A tyrosine sat on one of the target's helices, offering a broad ring to pack against and a hydroxyl for hydrogen bonding. The target was DprA-like DNA processing chain A from Gordonia phage Orchid, possibly just one domain of it, and the binder was a nanobody. Every structure and binding change I'll describe came from a computer model judging predicted interfaces, and none was measured.

Here was the target: MKKILVTGSRNWTSSTLIYSAITDCIDVSKPLDYLIIEGENPRGADIIARGIAWGLGIPVLGVRAEWEKYGNRAGMIRNLAMIEMKPDIVLAFPLEDSRGTIHCMNAARKAGIQVIDYGPWPHTHGMESLL

And here was the starting nanobody: QVQLQESGGGLVQPGGSLRLSCAASGSISSEDLMGWYRQVPGKERELVATIVGEKSAVFADSARGRFTISRGNAKNTVYLQMNNLKPEDTAVYYCWSFSVDPGYTFTWGQGTQVTVSS

Predicted structure:
């Protein structure tokens, strides 16, 4: 079972790009060979990925941040929990306001997991050399 | 709220063609996903085709090369053109949609029967 982690901005709106990113990673005739992991944000990349997985018949595992329990750290704790599930690939959809998405991408890279970054640039690719 | 109505099913000989239509009522945009599943009696539903926008289409292996999916101008209608039909294509065909609009709503149609028989 190939595990595909989707992470991205709660302000992400393009279904087309997330759809293409997912379908490029799978054999759409074998949806049960895959698992989509997402962070259960009620807006943006997470819910879009869930909707796409439903339309393609792919199982979804949502990992909710526990804001009441962990406050400002809930998002980072949730991101590390998703990385501990050892996804085979991370599809990332950051925007300029995406500190949580950037954290998830960095945690995946430290764990040796492939990350594909679909964000608008230059601010999200090769960050050290910007301006 | 989106509601879906399929049409165009029927009886056809092997090698024939049918065009299914799915009309959505309510608000739907070009960013919404639409597509087709089918169900043979006694089996689970299986994906046939998915479309996003006007041109981003994906097909199951059983449909690839024989079926095409398209979306009407500006619109709320999705078509499944089925060519070179085979008896194993006999099923109830269901339209579905996923709306990204604030509701994030997944909807099924009621289905249309396709029967391929000599």
């Amino acid at each position: 079972m190939k595990k595909i982690l989707v992470t991205g901005s709660r302000n992400w709106t393009s279904s087309t790009l997330i759809y293409s990113a997912i379908t490029d990673c799978i054999d759409v005739s074998k949806p049960l060979d895959y698992l989509i992991i997402e962070g259960e944000n009620p807006r943006g990349a997470d819910i879009i990925a869930r909707g796409i997985a439903w339309g393609l018949g792919i199982p979804v595992l949502g990992v909710r941040a526990e804001w009441e329990k962990y406050g400002n750290r809930a998002g980072m704790i949730r991101n590390l929990a998703m990385i501990e599930m050892k996804p085979d690939i991370v599809l990332a959809f950051p925007l300029e306001d995406s500190r949580g998405t950037i954290h998830c991408m960095n945690a995946a890279r430290k764990a040796g997991i492939q990350v594909i970054d679909y964000g608008p640039w230059p601010h999200t690719h090769g960050m050290e050399s910007l301006l | 709220q989106v509601q879906l109505q399929e049409s165009g099913g029927g009886l056809v000989q092997p090698g024939g063609s049918l065009r299914l239509s799915c009309a959505a009522s309510g608000s739907i945009s070009s960013e919404d996903l639409m597509g087709w599943y089918r169900q043979v009696p006694g089996k689970e539903r299986e994906l046939v085709a998915t479309i996003v926008g006007e041109k981003s289409a994906v097909f199951a292996d059983s449909a690839r090369g024989r079926f095409t999916i398209s979306r009407g101008n500006a619109k709320n209608t999705v078509y499944l053109q089925m060519n070179n039909l085979k008896p194993e294509d006999t099923a109830v065909y269901y339209c579905w949609s996923f709306s990204v609009d604030p509701g994030y709503t997944f909807t099924w149609g009621q289905g249309t029967q396709v029967t391929v028989s000599s």

I'll number residues sequentially, without an antibody numbering scheme. That tyrosine was the target's Tyr19, and it faced the binder's CDR2 loop, while CDR3 lay along target residues from Arg43 to Gly55. In each round, a script made one replacement in the best binder so far, which I'll call the working design.

We began with F59Y in CDR2, where the binder's Phe59 only grazed the target's Val28. Under this variant, the predicted interaction was essentially unaffected. The tyrosine grazed Val28 too, so its hydroxyl apparently found little to do. Elsewhere, the binder's Tyr37 picked up a contact with target Gly55, but we kept the starting design.

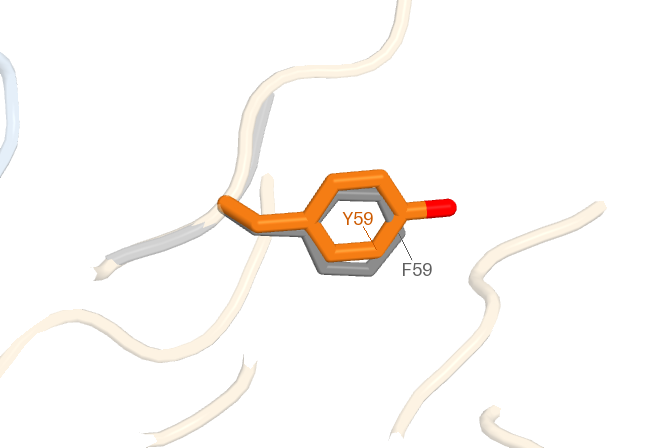
F59Y is shown with the old side chain in gray and the new one in orange; target residues, blue in these close-ups, are too distant to be drawn here. Throughout, dashed lines are the polar contacts of just the one model drawn; the description keeps to bonds found in a majority of the models.

Next came Y104M in CDR3. The binder's Tyr104 packed against the target's Arg43 and Ile47 and hydrogen-bonded to the backbone of Gly44. The way I saw the prediction, this was a large loss for binding. The model couldn't place the methionine reliably, so I can only infer that a flexible chain stood in poorly for a rigid ring and its hydroxyl.

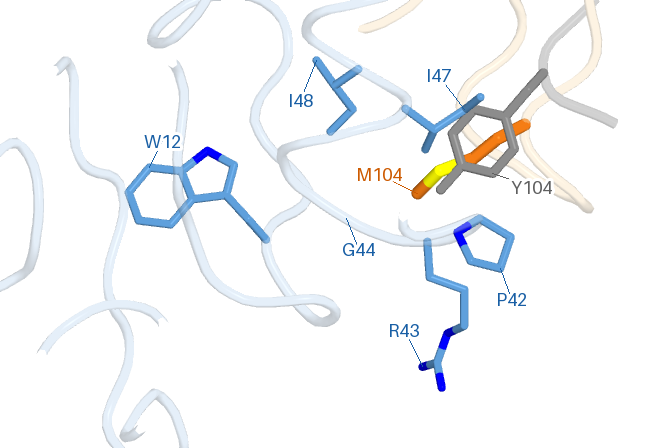
Y104M is shown with target residues including Arg43, Gly44, Ile47 and Ile48.

Y104L replaced the same tyrosine, with its hold on target Arg43, Gly44 and Ile47. Carrying leucine, the binder was predicted to bind worse than the working design. Again there was no trustworthy pose. Hydrophobic bulk alone seemed insufficient, and Tyr104 stayed.

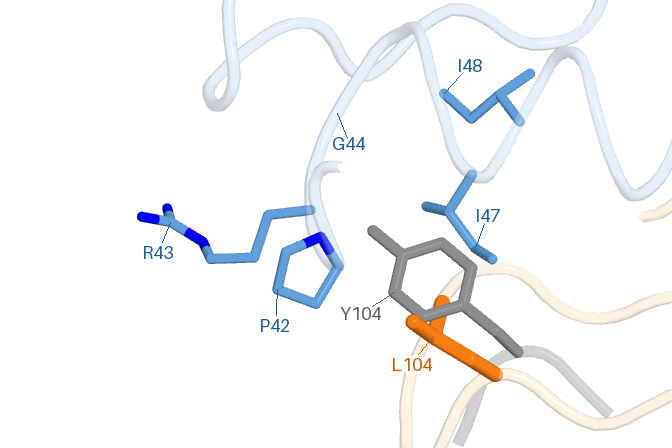
Y104L is shown with target Pro42, Arg43, Gly44, Ile47 and Ile48.

Back in CDR2, V58R replaced a valine that rested against the target's Tyr19 and Val28. The computed outcome was a large gain in binding. Arginine still packed on Tyr19, and made a backbone hydrogen bond with it. It also reached target Thr23, for packing and a hydrogen bond, and formed a salt bridge with Asp24. Nearby, binder Thr50 gained a hydrogen bond to Tyr19, while framework residues Tyr37 and Leu47 met target Gly55 and Val28, respectively. I suspect arginine suited this spot because its long stem could lie along the helix and deliver a positive charge to an acid beyond valine's reach. This became the working design.

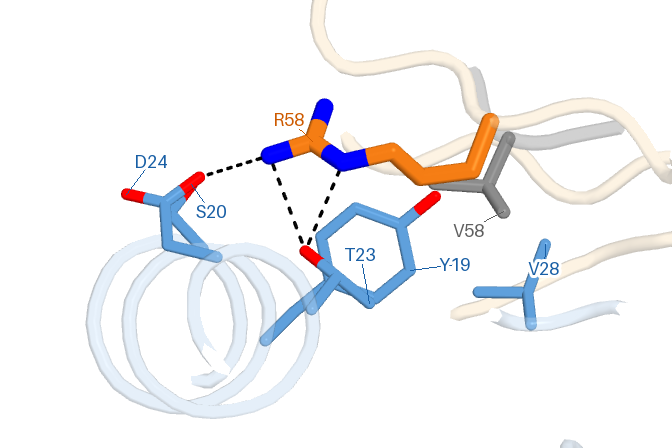
V58R is shown with target Tyr19, Ser20, Thr23, Asp24 and Val28.

Two positions away, S56N replaced a CDR2 serine that leaned on the target's Tyr19. What it did, basically, was boost predicted binding. Asparagine kept the packing and added a backbone hydrogen bond with Tyr19. The somewhat longer polar side chain may have helped settle the loop against the helix. We carried it forward alongside Arg58.

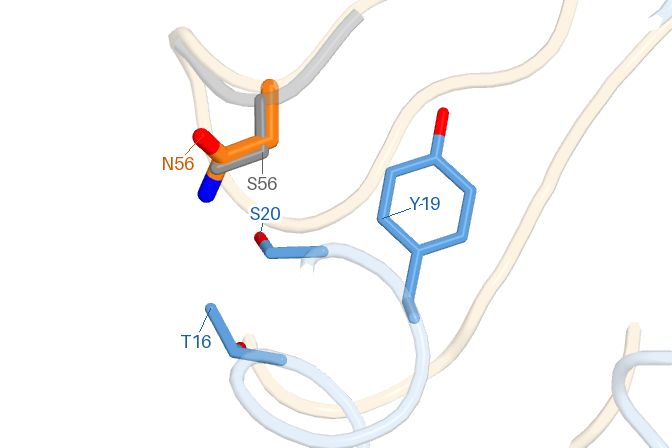
S56N is shown with target Thr16, Tyr19 and Ser20.

Then came T50D, also in CDR2, where the binder's threonine both packed on target Tyr19 and hydrogen-bonded to it. Following this replacement, the binder was expected to bind far more weakly. No dependable pose emerged. Aspartate can accept hydrogen bonds, but it lacks threonine's methyl group, and a charge is costly to hide from water. Either might have mattered so close to the ring. We kept Thr50.

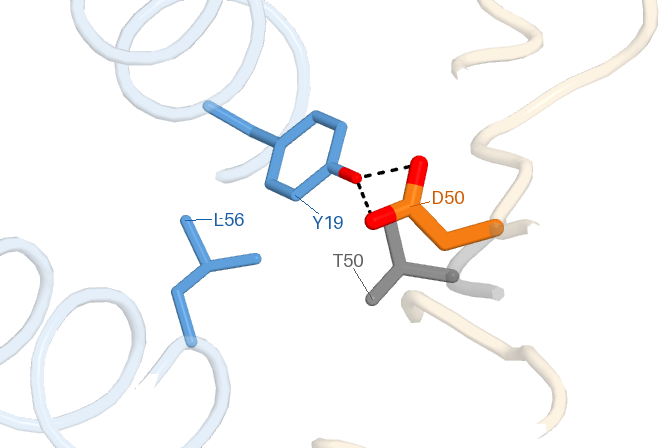
T50D is shown with target Tyr19 and Leu56.

M34V took us to CDR1, and to a methionine with no consistent target contact. Under this variant, the modelled interaction stayed about the same. Valine made no lasting contact either, which probably explained the indifference, and the working design stood.

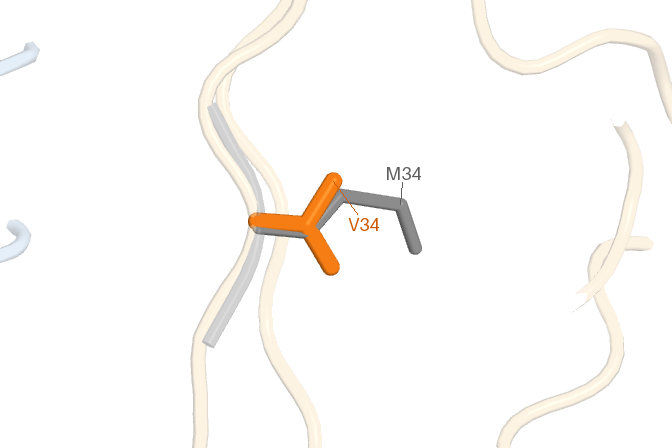
M34V is shown with no target residue near enough to draw.

With A57E, we replaced a CDR2 alanine that just brushed the target's Tyr19. As I read the prediction, it was a non-event for binding. Glutamate also just brushed the ring, and its charge presumably remained out in water. We didn't keep it.

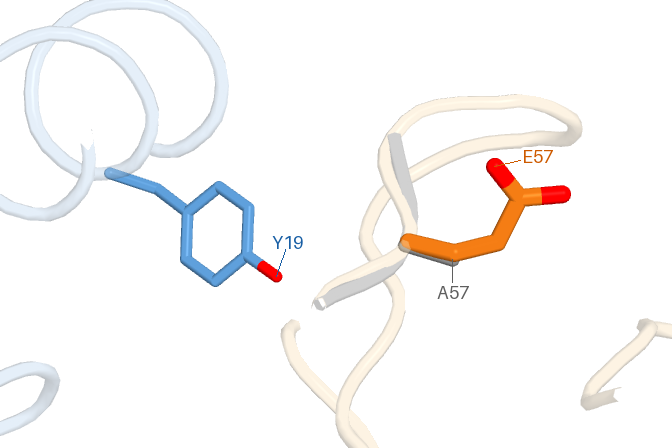
A57E is shown with target Tyr19.

S30H changed a CDR1 serine at the very edge of the target's Thr16. Carrying histidine, the binder was predicted to bind much like the working design. The larger side chain made the same marginal contact, suggesting that size bought nothing here, so serine stayed.

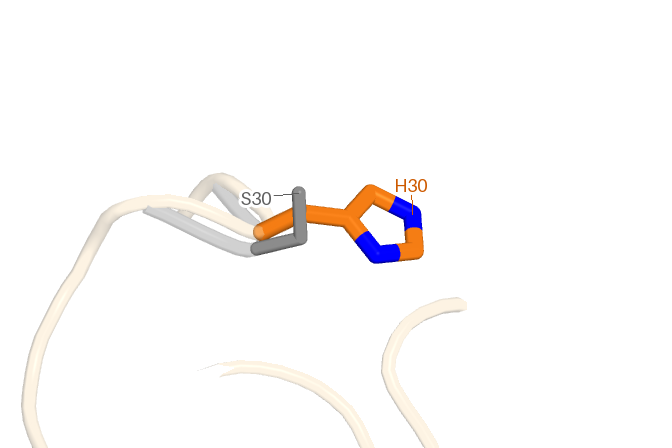
S30H is shown with no target residue within drawing range.

V52S replaced the CDR2 valine that sat against the target's Thr16 and Tyr19. The computed outcome was no real change in binding. Serine retained both contacts and hydrogen-bonded to Thr16. Binder Thr50 gained a backbone hydrogen bond with Tyr19, while Arg58 lost its packing on that residue. Perhaps those changes cancelled out; a new hydrogen bond also has to pay for the ones broken with water. We stayed with valine.

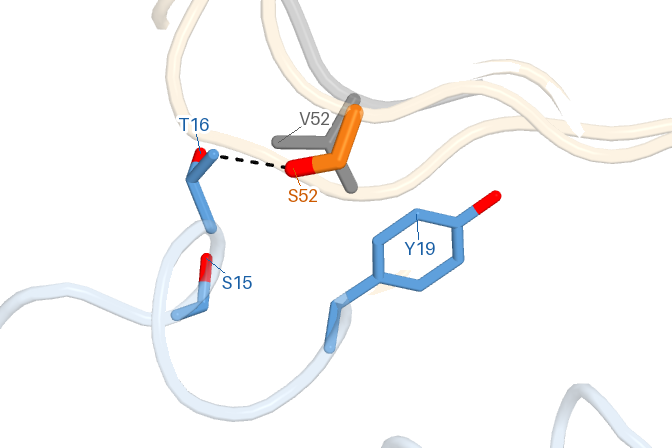
V52S is shown with target Ser15, Thr16 and Tyr19.

A57T returned to the binder alanine that skimmed target Tyr19. What it did in the model was leave binding much as it was. Threonine hardly met the ring, although the neighbouring Asn56 lost its backbone hydrogen bond with Tyr19. Together with the glutamate result, that suggested a tolerant position, and Ala57 remained.

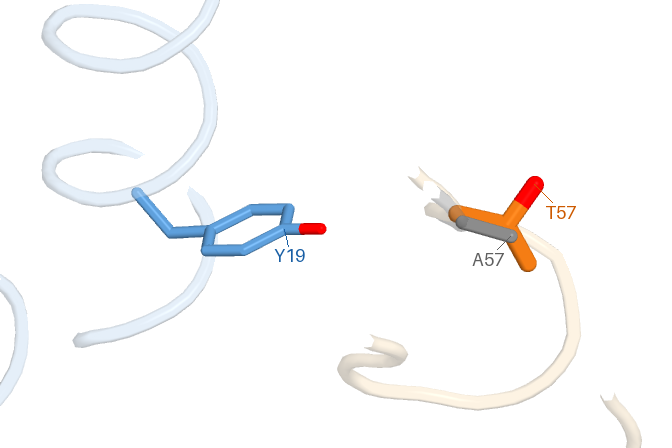
A57T is shown with target Tyr19.

In CDR1, L33V shortened a leucine that by now packed against both Tyr19 and Ile52 of the target. Following this replacement, the binder was predicted to bind more strongly. Valine touched the same partners, while binder Thr50 traded its side-chain hydrogen bond with Tyr19 for one involving the backbone. The contacts didn't really explain the gain, though a compact, less flexible side chain may have fitted more comfortably. Val33 joined Asn56 and Arg58 in the working design.

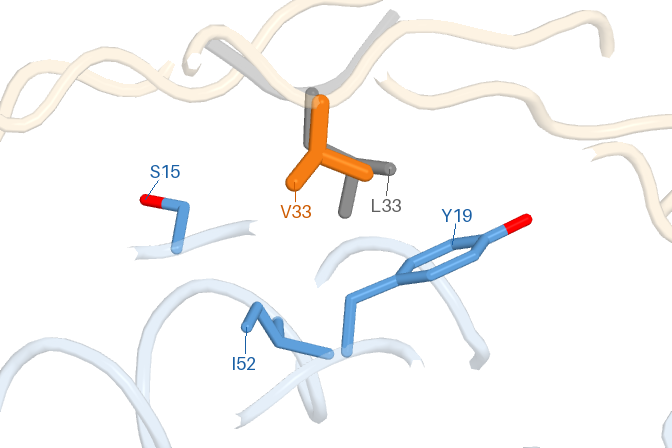
L33V is shown with target Ser15, Tyr19 and Ile52.

R58W replaced the binder arginine that lay across target Tyr19, Thr23 and Val28, hydrogen-bonding to Thr23 and pairing with Asp24. Under this variant, the predicted interaction was disfavoured. Tryptophan packed on Val28 and Ser29 instead, giving up the salt bridge and the Thr23 contacts. Binder Thr50 reverted to its side-chain hydrogen bond with Tyr19, and Asn56 lost its backbone one. Binder Leu47 did meet target Leu56, and binder Asp61 no longer sat near the like charge of target Asp27, but that apparently wasn't compensation enough. I inferred that this position needed reach and charge more than bulk. We kept arginine.

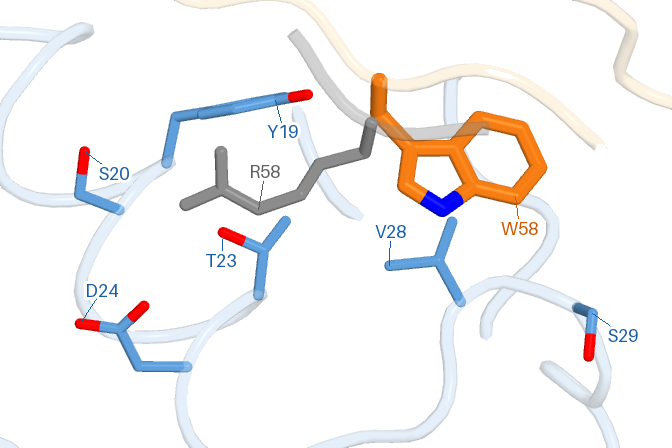
R58W is shown with target residues including Tyr19, Thr23, Asp24, Val28 and Ser29.

V52L revisited the binder valine resting on target Thr16 and Tyr19. To my eye, the computed result was a loss for binding. Leucine kept those contacts and extended to Ser15, and binder Phe98 gained target Ile52. But binder Val33 lost its packing on Ile52, and Arg58 lost its packing on Tyr19. Since serine had been tolerated, I suspect space was limited and leucine nudged its neighbours aside. Val52 stayed.

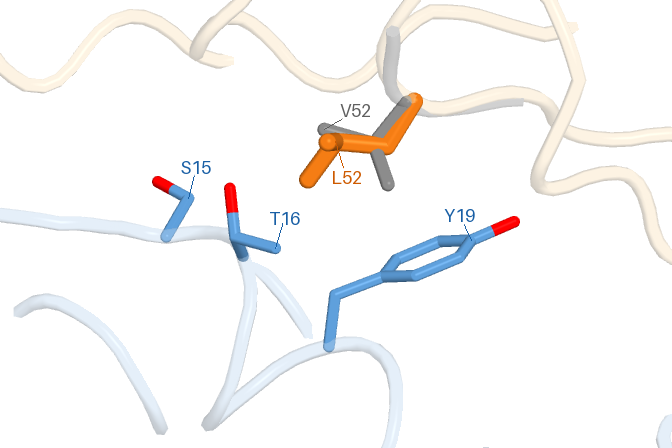
V52L is shown with target Ser15, Thr16 and Tyr19.

Y104Q took us back to the CDR3 tyrosine, now packed against target Arg43, Ile47 and Ile48 and still bonded to the Gly44 backbone. Carrying glutamine, the binder was expected to bind far worse than the working design. Glutamine retained only the Ile47 contact, and farther off, binder Asp61 lost its hydrogen bond to target Ser29. A polar tip without the ring seemed unable to do the job, and we dropped it.

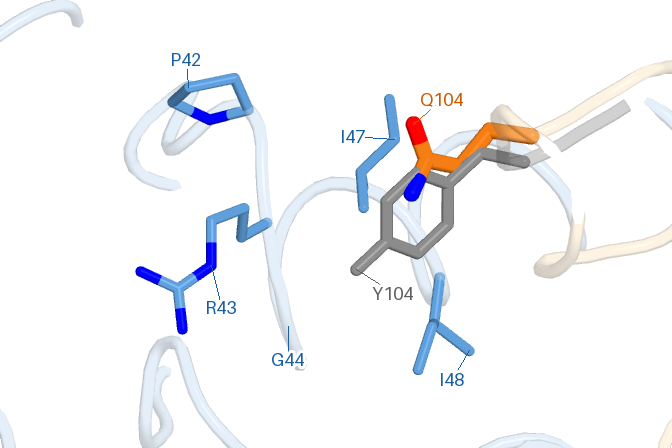
Y104Q is shown with target Pro42, Arg43, Gly44, Ile47 and Ile48.

Y104F removed just the hydroxyl from that tyrosine, with its contacts to target Arg43, Gly44, Ile47 and Ile48. The predicted outcome was a loss of binding. Phenylalanine kept Ile47 but shifted toward target Gly51 and Trp54, without the Gly44 bond. Binder Val33 also lost target Ile52, and Asp61 lost its bond to Ser29. The hydroxyl probably anchored the ring, and all the replacements here suggested that the two worked together. We kept tyrosine.

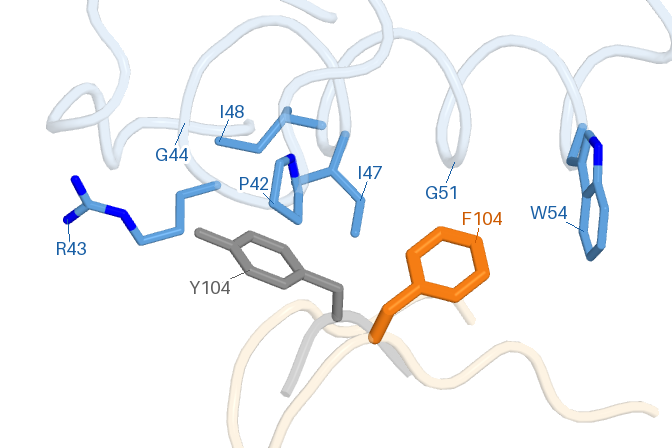
Y104F is shown with target residues including Arg43, Gly44, Ile47, Gly51 and Trp54.

S30N changed the binder serine on the fringe of target Thr16. What it did, basically, was leave predicted binding where it was. Like histidine, asparagine scarcely reached the target, so it likely had little to contribute, and we left it out.

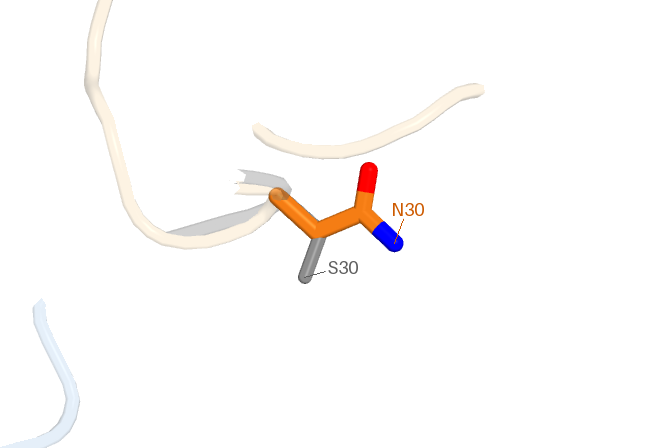
S30N is shown with no target residue close enough to include.

The best design overall was therefore L33V/S56N/V58R. It had a confidently modelled interface and was predicted to bind far better than the starting nanobody.

Here was its sequence: QVQLQESGGGLVQPGGSLRLSCAASGSISSEDVMGWYRQVPGKERELVATIVGEKNARFADSARGRFTISRGNAKNTVYLQMNNLKPEDTAVYYCWSFSVDPGYTFTWGQGTQVTVSS

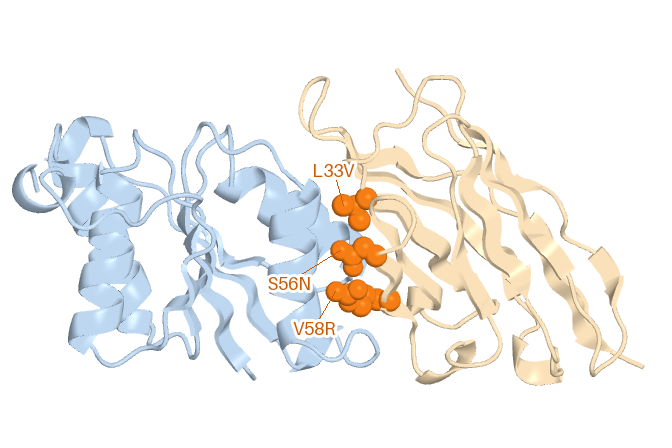
The final complex is shown with the target in pale blue, the binder in pale orange and the side chains that differ from the start as orange spheres.

So what did this target want? Around its Tyr19, the predictions favoured a close-fitting group of binder residues: a compact hydrophobe at 33, threonine at 50, a small side chain at 52, and asparagine at 56, which in the final model also hydrogen-bonded to target Ser20. At 58 they favoured arginine, long enough and suitably charged to reach target Thr23 and Asp24. At 104 they favoured tyrosine, with both its ring and its hydroxyl, beside target Arg43, Gly44, Ile47 and Ile48.

Other binder contacts completed the modelled interface but were never varied. Glu31 hydrogen-bonded to the target from Ser14 to Thr16, Asp61 to Ser29, and Tyr37 to the backbone of Gly55 and Gly57. Trp96, Phe98, Val100 and Phe106 covered the target helix from Ile48 to Gly55.

The predictions argued against aspartate at binder position 50, extra bulk at 52, trading the charge at 58 for a large ring, and every substitute tried for Tyr104. They offered little reward at 30, 34, 57 or 59, where the binder hardly met the target.